A Helical Minibinder for a TOG Domain

The surface this binder covers is a patch of neighboring helices, where aromatic and aliphatic side chains lie between charged ones. It belongs to a TOG domain-containing protein from Ascaridoidea.

Target sequence: SCTRQCWKQHEKIVHEFQYISVIFERFKEKKPTLRDPLIECIDAVAATVNLDTLLDDFTASMDKPNPNIKLQACNFVYRVMKNYSQNCAPKKVIKGVAPLLIKFTSDSDAEVRDAACSALGSMMRLTGEKVMNTFIGNLQEDKVKMKKV

Starting binder, 84 residues: MREFIENSLSRALEVALNKVRRMHAAGASPAELRDGFRRARRAEKALYDILHEQLESPADRRYLKRVFERLMREAAREEREMLA

A model of the two together, with the target as the first chain:
């Protein structure tokens, strides 16, 4: 399907319409009846594109002060990463988002901190402890290991 | 523009419906399948609303609505057939 077709036209349009940033901006909404469809929407849209090519759009969308946006971005990373095997790890996306996730482990919002740890753990499952530790230095092993599952 | 509208809505809906199809293959209950279709329709509606706000041309908005309504009818048909 998408992987067998020329992606450049579709991906260009997804970037032009700023789907990623527009959807994440909508996560300011706290009501589940508004939020839950957006979660399904971003998962569906993301599956239609190669996130490597839209990494800049995604990282810009993550780096917002609103805690609900940060929380949903972390949760999105978690969901995306748990569907990969180590042989297919999206290394460019992992490398690009890791610094932001590390920053979010010290966020003022407790839910954001927990979600960032979980997302880092999901990426560690794909890259292994050695590679992830080079991205995050001497991160407290307990936090990341507890969220790997 | 029209090709973009069609592709965006249809590709996103197909991804969402594939989740329901996998649930069905795994033996999900009729109640779980109805919930899956409801979630897929709500996700597609969310995408529709975003595109509707972004499109400025009334003709493009009318086309968007026609495509959305057609896709919702197709999803409803699949739901009826799956649950029959």
């Amino acid at each position: 399907s998408c992987t067998r077709q020329c992606w450049k036209q579709h991906e260009k349009i997804v970037h032009e319409f700023q789907y990623i940033s527009v959807i994440f901006e909508r996560f300011k909404e706290k009501k589940p009846t508004l939020r839950d469809p957006l979660i399904e929407c971003i998962d569906a849209v993301a599956a239609t594109v190669n996130l490597d090519t839209l990494l800049d759009d995604f990282t810009a969308s993550m780096d917002k002060p609103n805690p609900n946006i940060k929380l949903q971005a972390c949760n999105f990373v978690y969901r995306v990463m748990k569907n990969y095997s180590q042989n297919c790890a999206p290394k460019k996306v992992i490398k690009g988002v890791a610094p932001l996730l590390i920053k979010f482990t010290s966020d003022s919002d407790a839910e954001v901190r927990d979600a960032a740890c979980s997302a880092l753990g999901s990426m560690m499952r794909l890259t292994g402890e050695k590679v992830m530790n080079t991205f995050i230095g001497n991160l407290q092993e307990d936090k990341v290991k507890m969220k790997k599952v | 523009m029209r090709e973009f509208i069609e592709n965006s809505l249809s590709r996103a809906l197909e991804v969402a419906l594939n989740k329901v199809r996998r649930m069905h293959a795994a033996g999900a209950s009729p109640a779980e399948l109805r919930d899956g279709f409801r979630r897929a329709r709500r996700a597609e509606k969310a995408l529709y609303d975003i595109l509707h706000e972004q499109l400025e041309s009334p003709a493009d908005r009318r086309y968007l609505k026609r495509v959305f309504e057609r896709l919702m009818r197709e999803a409803a048909r699949e739901e009826r057939e799956m649950l029959a």

The binder's first two helices lie against target residues that include F17, Y19, C41 and A44, with salt bridges to the target's R26 and E40. Every structure and binding outcome here is computed, and none has been measured. Mutations are always in the binder, and each variant is compared with its parent, the best design up to that point.

The variant carrying R11->F and E53->A is predicted to bind much more weakly than the parent. In the parent, R11 lies against target H10 and T48, and E53 forms the salt bridge with target R26. With both charges removed, the binder has no reliably predicted position, and either mutation could be responsible.

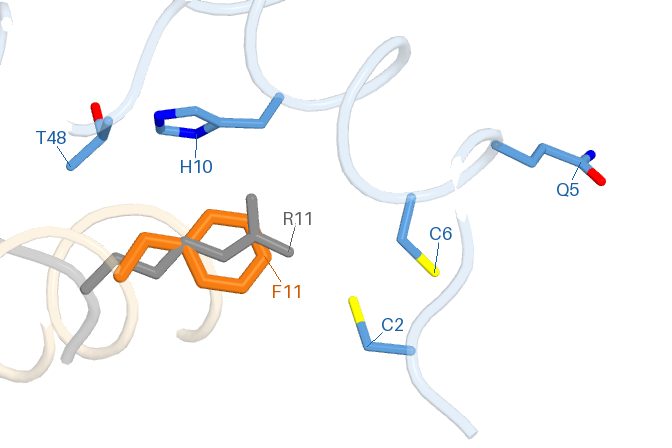
R11->F near target H10 and T48, with the old side chain in gray, the new one in orange and target residues in blue. Each close-up shows one of several predicted models, with close polar atoms joined by dashes; a bond that most other predictions lack is treated as absent in the text.

For L51->F, predicted binding deteriorates. The leucine, on helix 2, rests against target F17 and Y19. Phenylalanine might seem a natural partner for these rings, but the variant yields no dependable docking, perhaps because a flat, rigid side chain fits less well than a branched one.

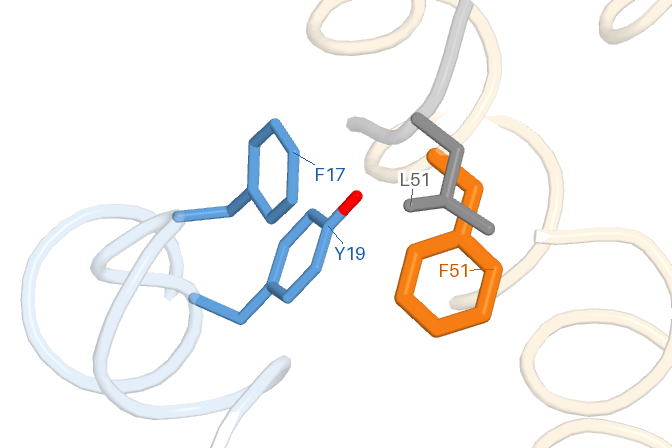
L51->F beside target F17 and Y19.

Together, A12->L and A46->H are expected to make the binder far inferior to the parent. A12 on helix 1 only grazes target A44 and T48, while A46 on helix 2 sits against target P37 and C41. Enlarging both alanines may crowd the interface, although the modelled complex is too uncertain to show where.

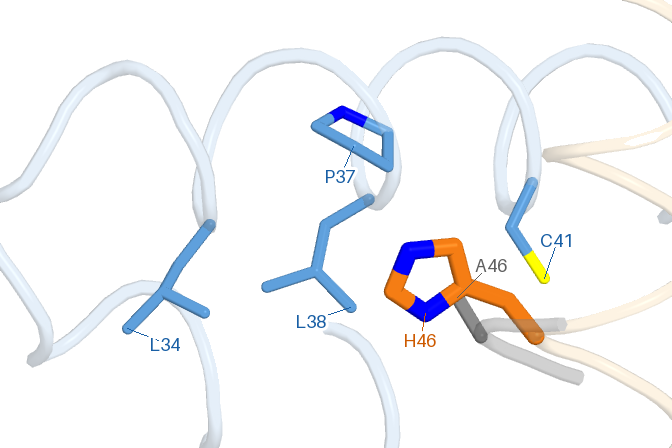
A46->H near target P37, L38 and C41.

The E53->K variant is expected to bind much more weakly than the parent. Lysine puts a positive charge where glutamate paired with target R26, and no convincing complex emerges. The likely reason is that an attraction has become a repulsion.

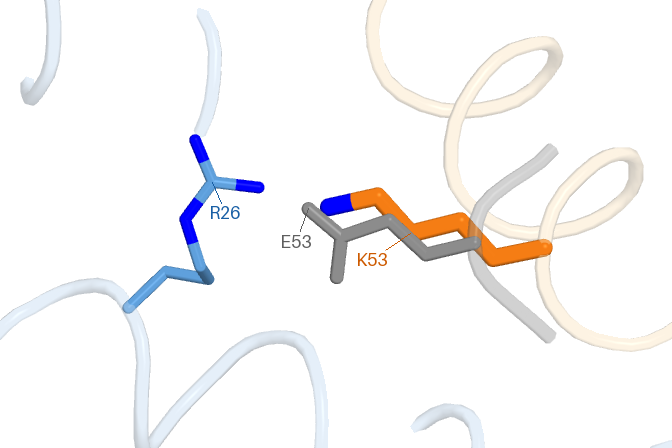
E53->K beside target R26.

With L51->H, predicted binding declines. Histidine stays against target Y19 and hydrogen-bonds to it, but gives up leucine's contact with target F17, as does binder F4. New contacts from binder R11 to the backbone of target T48 and from binder I50 to target Y19 do not compensate. Both rings tried at position 51 thus suggest a preference for an aliphatic side chain.

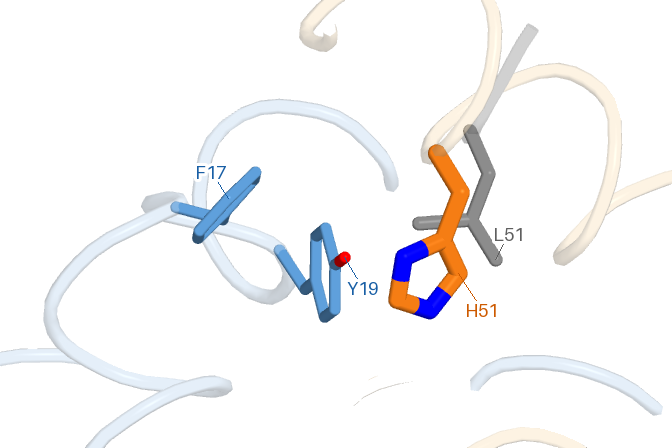
L51->H beside target F17 and Y19.

The mutation E56->P is predicted to make the binder superior to the parent. Position 56 lies in the loop after helix 2, and neither residue there keeps a lasting contact with the target. Elsewhere, binder I5 meets target F17, while binder F4 leaves target F17 and Y19. Proline may stiffen the loop, but the contacts do not explain the gain. This variant becomes the parent.

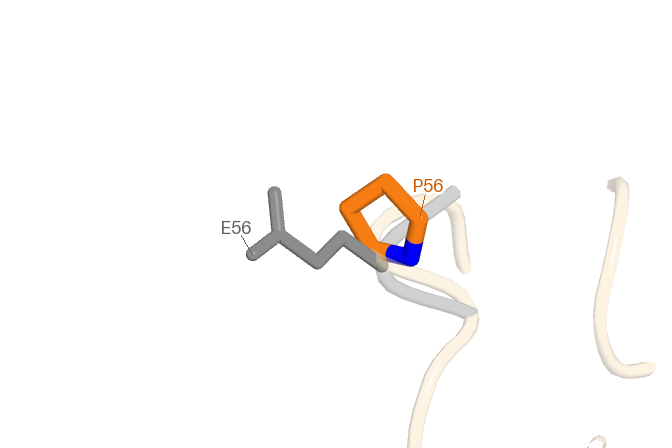
E56->P, with no target residue close enough to be drawn.

The A43->R variant is predicted to show far weaker binding than the parent. The alanine fits against target E40 and C41. Arginine could in principle pair with that glutamate, yet the binder can no longer be placed with confidence. There is probably too little room for so long a side chain.

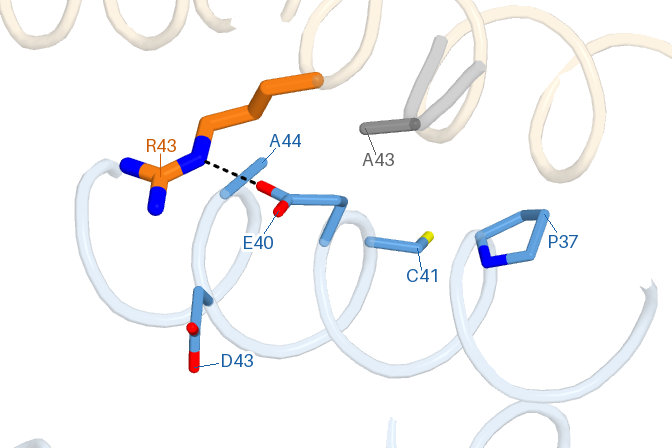
A43->R near target E40, C41 and A44.

For R42->G, predicted binding improves. Arginine on helix 2 leans against target P37, whereas glycine hardly reaches it. Since glycine usually destabilizes helices and adds no contact here, the benefit may come from removing an unfavorable arginine. The mutation is carried forward with P56.

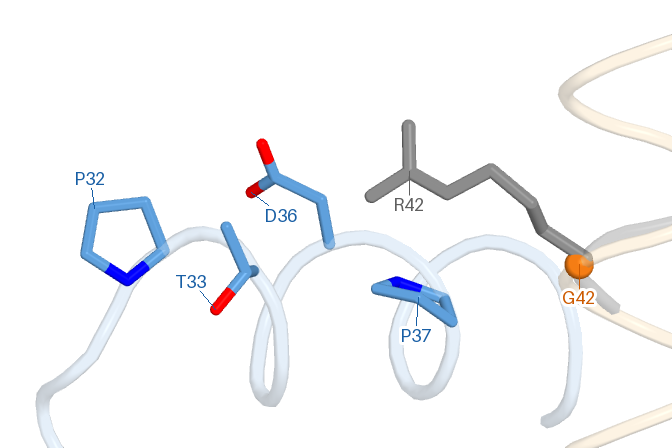
R42->G near target D36 and P37.

The mutation S8->V is expected to leave the binder far inferior to the parent. Serine on helix 1 touches target Y19 and hydrogen-bonds to it, while valine has no hydroxyl and only brushes target H10 and T48. The binder shifts: its F4 trades target Q9 for H10, V14 and Y19, its R11 leaves target H10, and its V15 leaves target A47. The small polar side chain appears to help hold this helix in position.

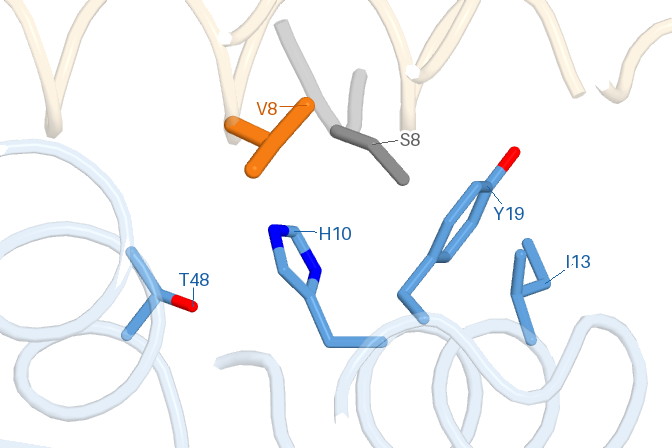
S8->V among target H10, I13, Y19 and T48.

The variant with R11->E and A43->V is predicted to bind much more weakly than the parent. One mutation reverses the charge beside target H10 and T48, and the other puts a branched side chain against target E40 and C41. The docking becomes uncertain. Crowding at position 43 would agree with the arginine result, but the two effects cannot be separated.

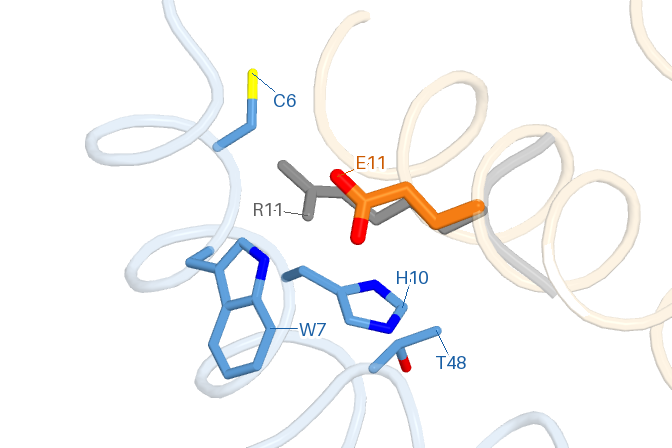
R11->E near target C6, W7, H10 and T48.

When A46->D is combined with E53->S, predicted binding deteriorates sharply. Aspartate brings a charge to the largely nonpolar spot at target P37 and C41, and serine cannot form the salt bridge with target R26. Either change might explain why no trustworthy complex is found.

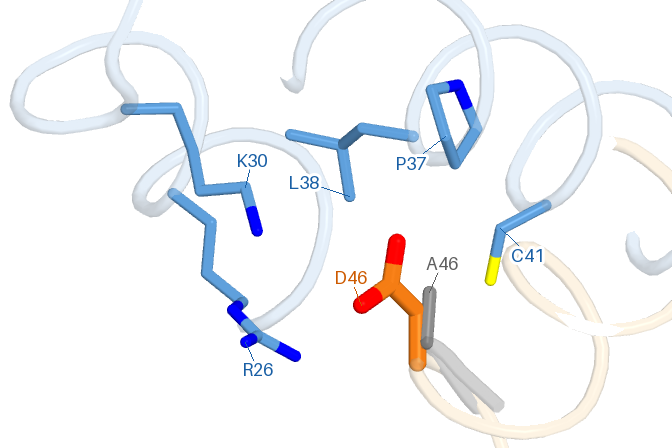
A46->D near target R26, P37, L38 and C41.

The pair A46->G and I50->V is predicted to make the binder far inferior to the parent. In the parent, A46 meets target P37 and C41, and I50 lies against target V22, I23 and R26. Each mutation removes just one carbon, yet the binder's placement becomes unreliable. Looser packing could be the cause, as could a second glycine in helix 2.

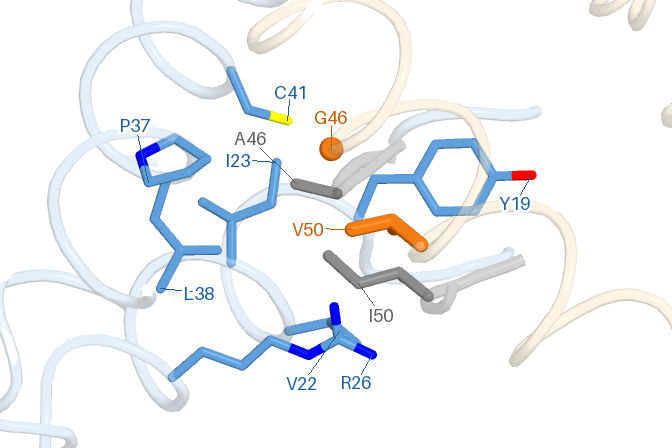
I50->V and A46->G near target V22, I23, R26, P37 and C41.

The variant with Y63->R and A75->V is predicted to bind more strongly than the parent. Both positions are on helix 3, and neither engages the target consistently before or after. The one new contact is between binder M1 and target I13. The effect is probably indirect, perhaps through the binder's own fold, and cannot be assigned to either mutation alone. Both are kept in the new parent.

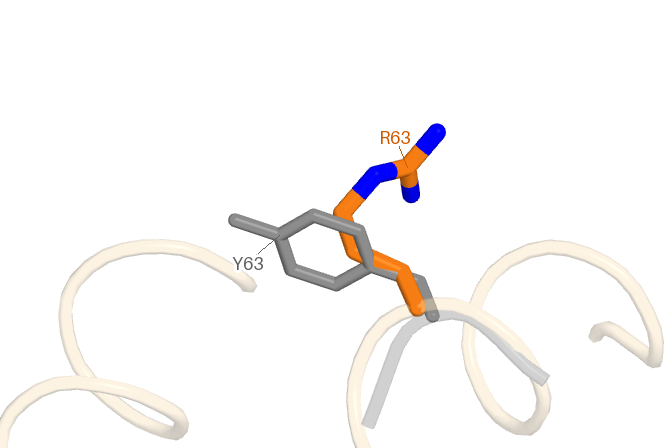
Y63->R, with no target residue near enough to appear.

With I5->A and G42->L, predicted binding falls steeply. Binder I5 rests against target F17, whereas alanine only skims target Y19. Leucine at position 42 restores contact with target P37, but binder M1, F4 and A43 lose target I13, Q9 and C41, respectively. A looser start to helix 1 is a plausible cause, though the leucine may contribute.

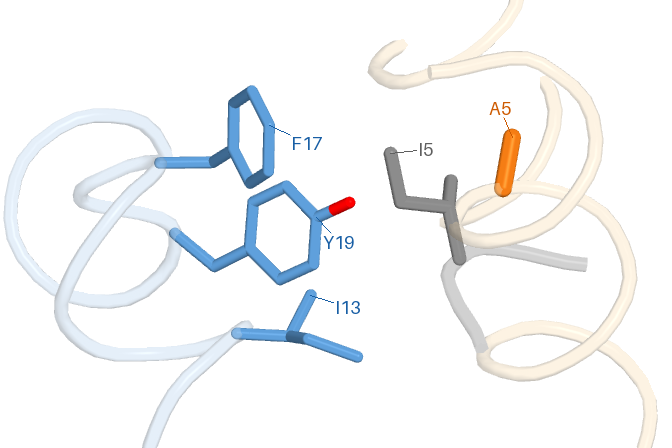
I5->A near target I13, F17 and Y19.

The mutation L47->A is expected to make the binder far inferior to the parent. Leucine on helix 2 fills the space among target Y19, C41 and V45, and alanine scarcely reaches the first two. Helix 1 also rearranges: binder S8 moves its hydrogen bond from target Y19 to H10, and binder M1 leaves target F17. New contacts from binder F4 to target C6 and binder I5 to target I13 do not offset what is probably the loss of a hydrophobic anchor.

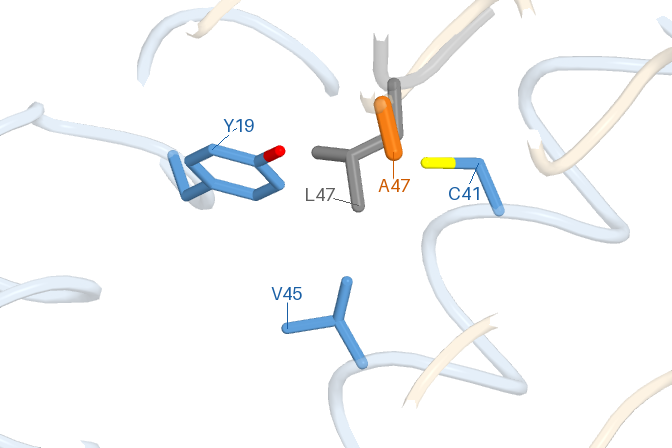
L47->A among target Y19, C41 and V45.

The G42->W variant is expected to bind about as well as the parent. Tryptophan lies across target D36 and P37, well beyond glycine's reach. However, binder K19 loses its salt bridge with target E40, and binder V15 and A43 lose target A44 and C41. Gains and losses seem to cancel, and the parent keeps its glycine.

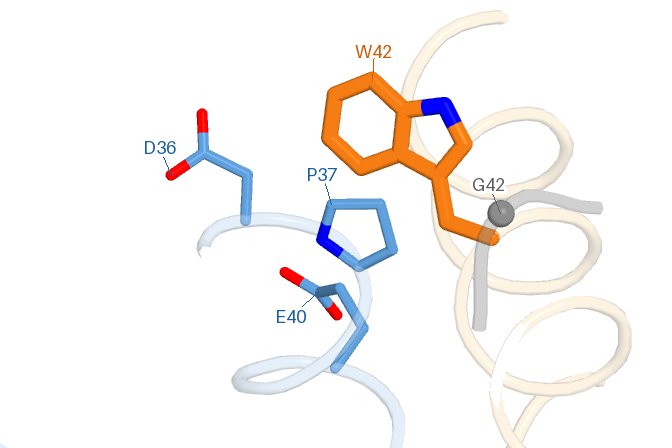
G42->W near target D36, P37 and E40.

For G42->R, predicted binding deteriorates greatly. The original arginine regains its contact with target P37, while binder A43 loses target C41. Tryptophan is larger and gives up that same contact without an overall penalty, so neither bulk nor this loss is a sufficient explanation. Arginine's charge or flexibility may matter, but the contacts leave the question open.

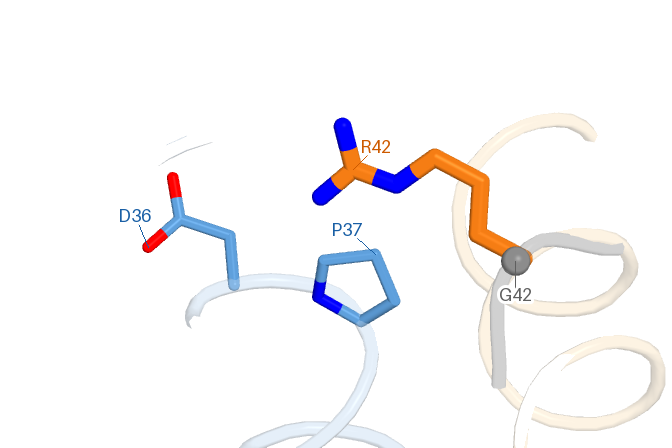
G42->R beside target D36 and P37.

The best design overall carries R42->G, E56->P, Y63->R and A75->V. It is predicted to bind far better than the starting design, with a confidently modelled interface, although none of the new residues makes a firm contact with the target.

Final binder: MREFIENSLSRALEVALNKVRRMHAAGASPAELRDGFRRARGAEKALYDILHEQLPSPADRRRLKRVFERLMREVAREEREMLA

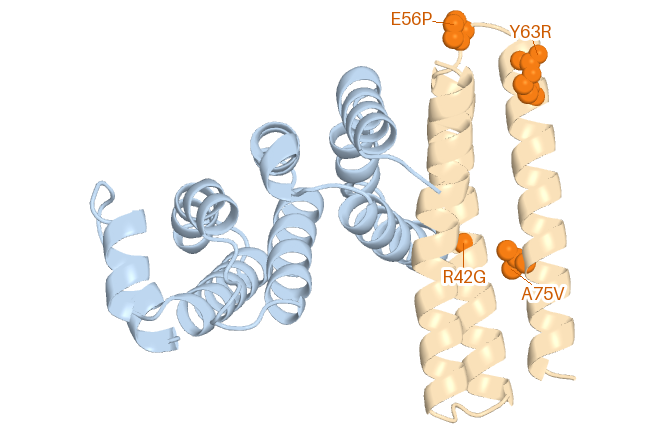
The final complex, with the target in pale blue, the binder in pale orange and side chains that differ from the start as orange spheres.

For this target, the predictions favor a binder with a closely fitted aliphatic center: L47 against target Y19, C41 and V45, and L51 beside target Y19. They also favor a small hydrogen-bonding residue at binder position 8 for target Y19, an acid at 53 for target R26, and alanine at 43 against target E40 and C41. Binder I5, R11, A46 and I50 seem worth keeping, though each was changed only alongside another position. Binder M1, F4, V15 and Q54, and the salt bridges from binder K19 and R39 to target E40, complete the modelled interface but remain untested.

The predictions argue against shrinking binder L47, placing phenylalanine or histidine at 51, valine at 8 or lysine at 53, and using arginine at 42 or 43. Position 42 does comparably well with glycine or tryptophan. With the central contacts preserved, the computed gains come from the edge of the interface, the loop after helix 2 and the third helix.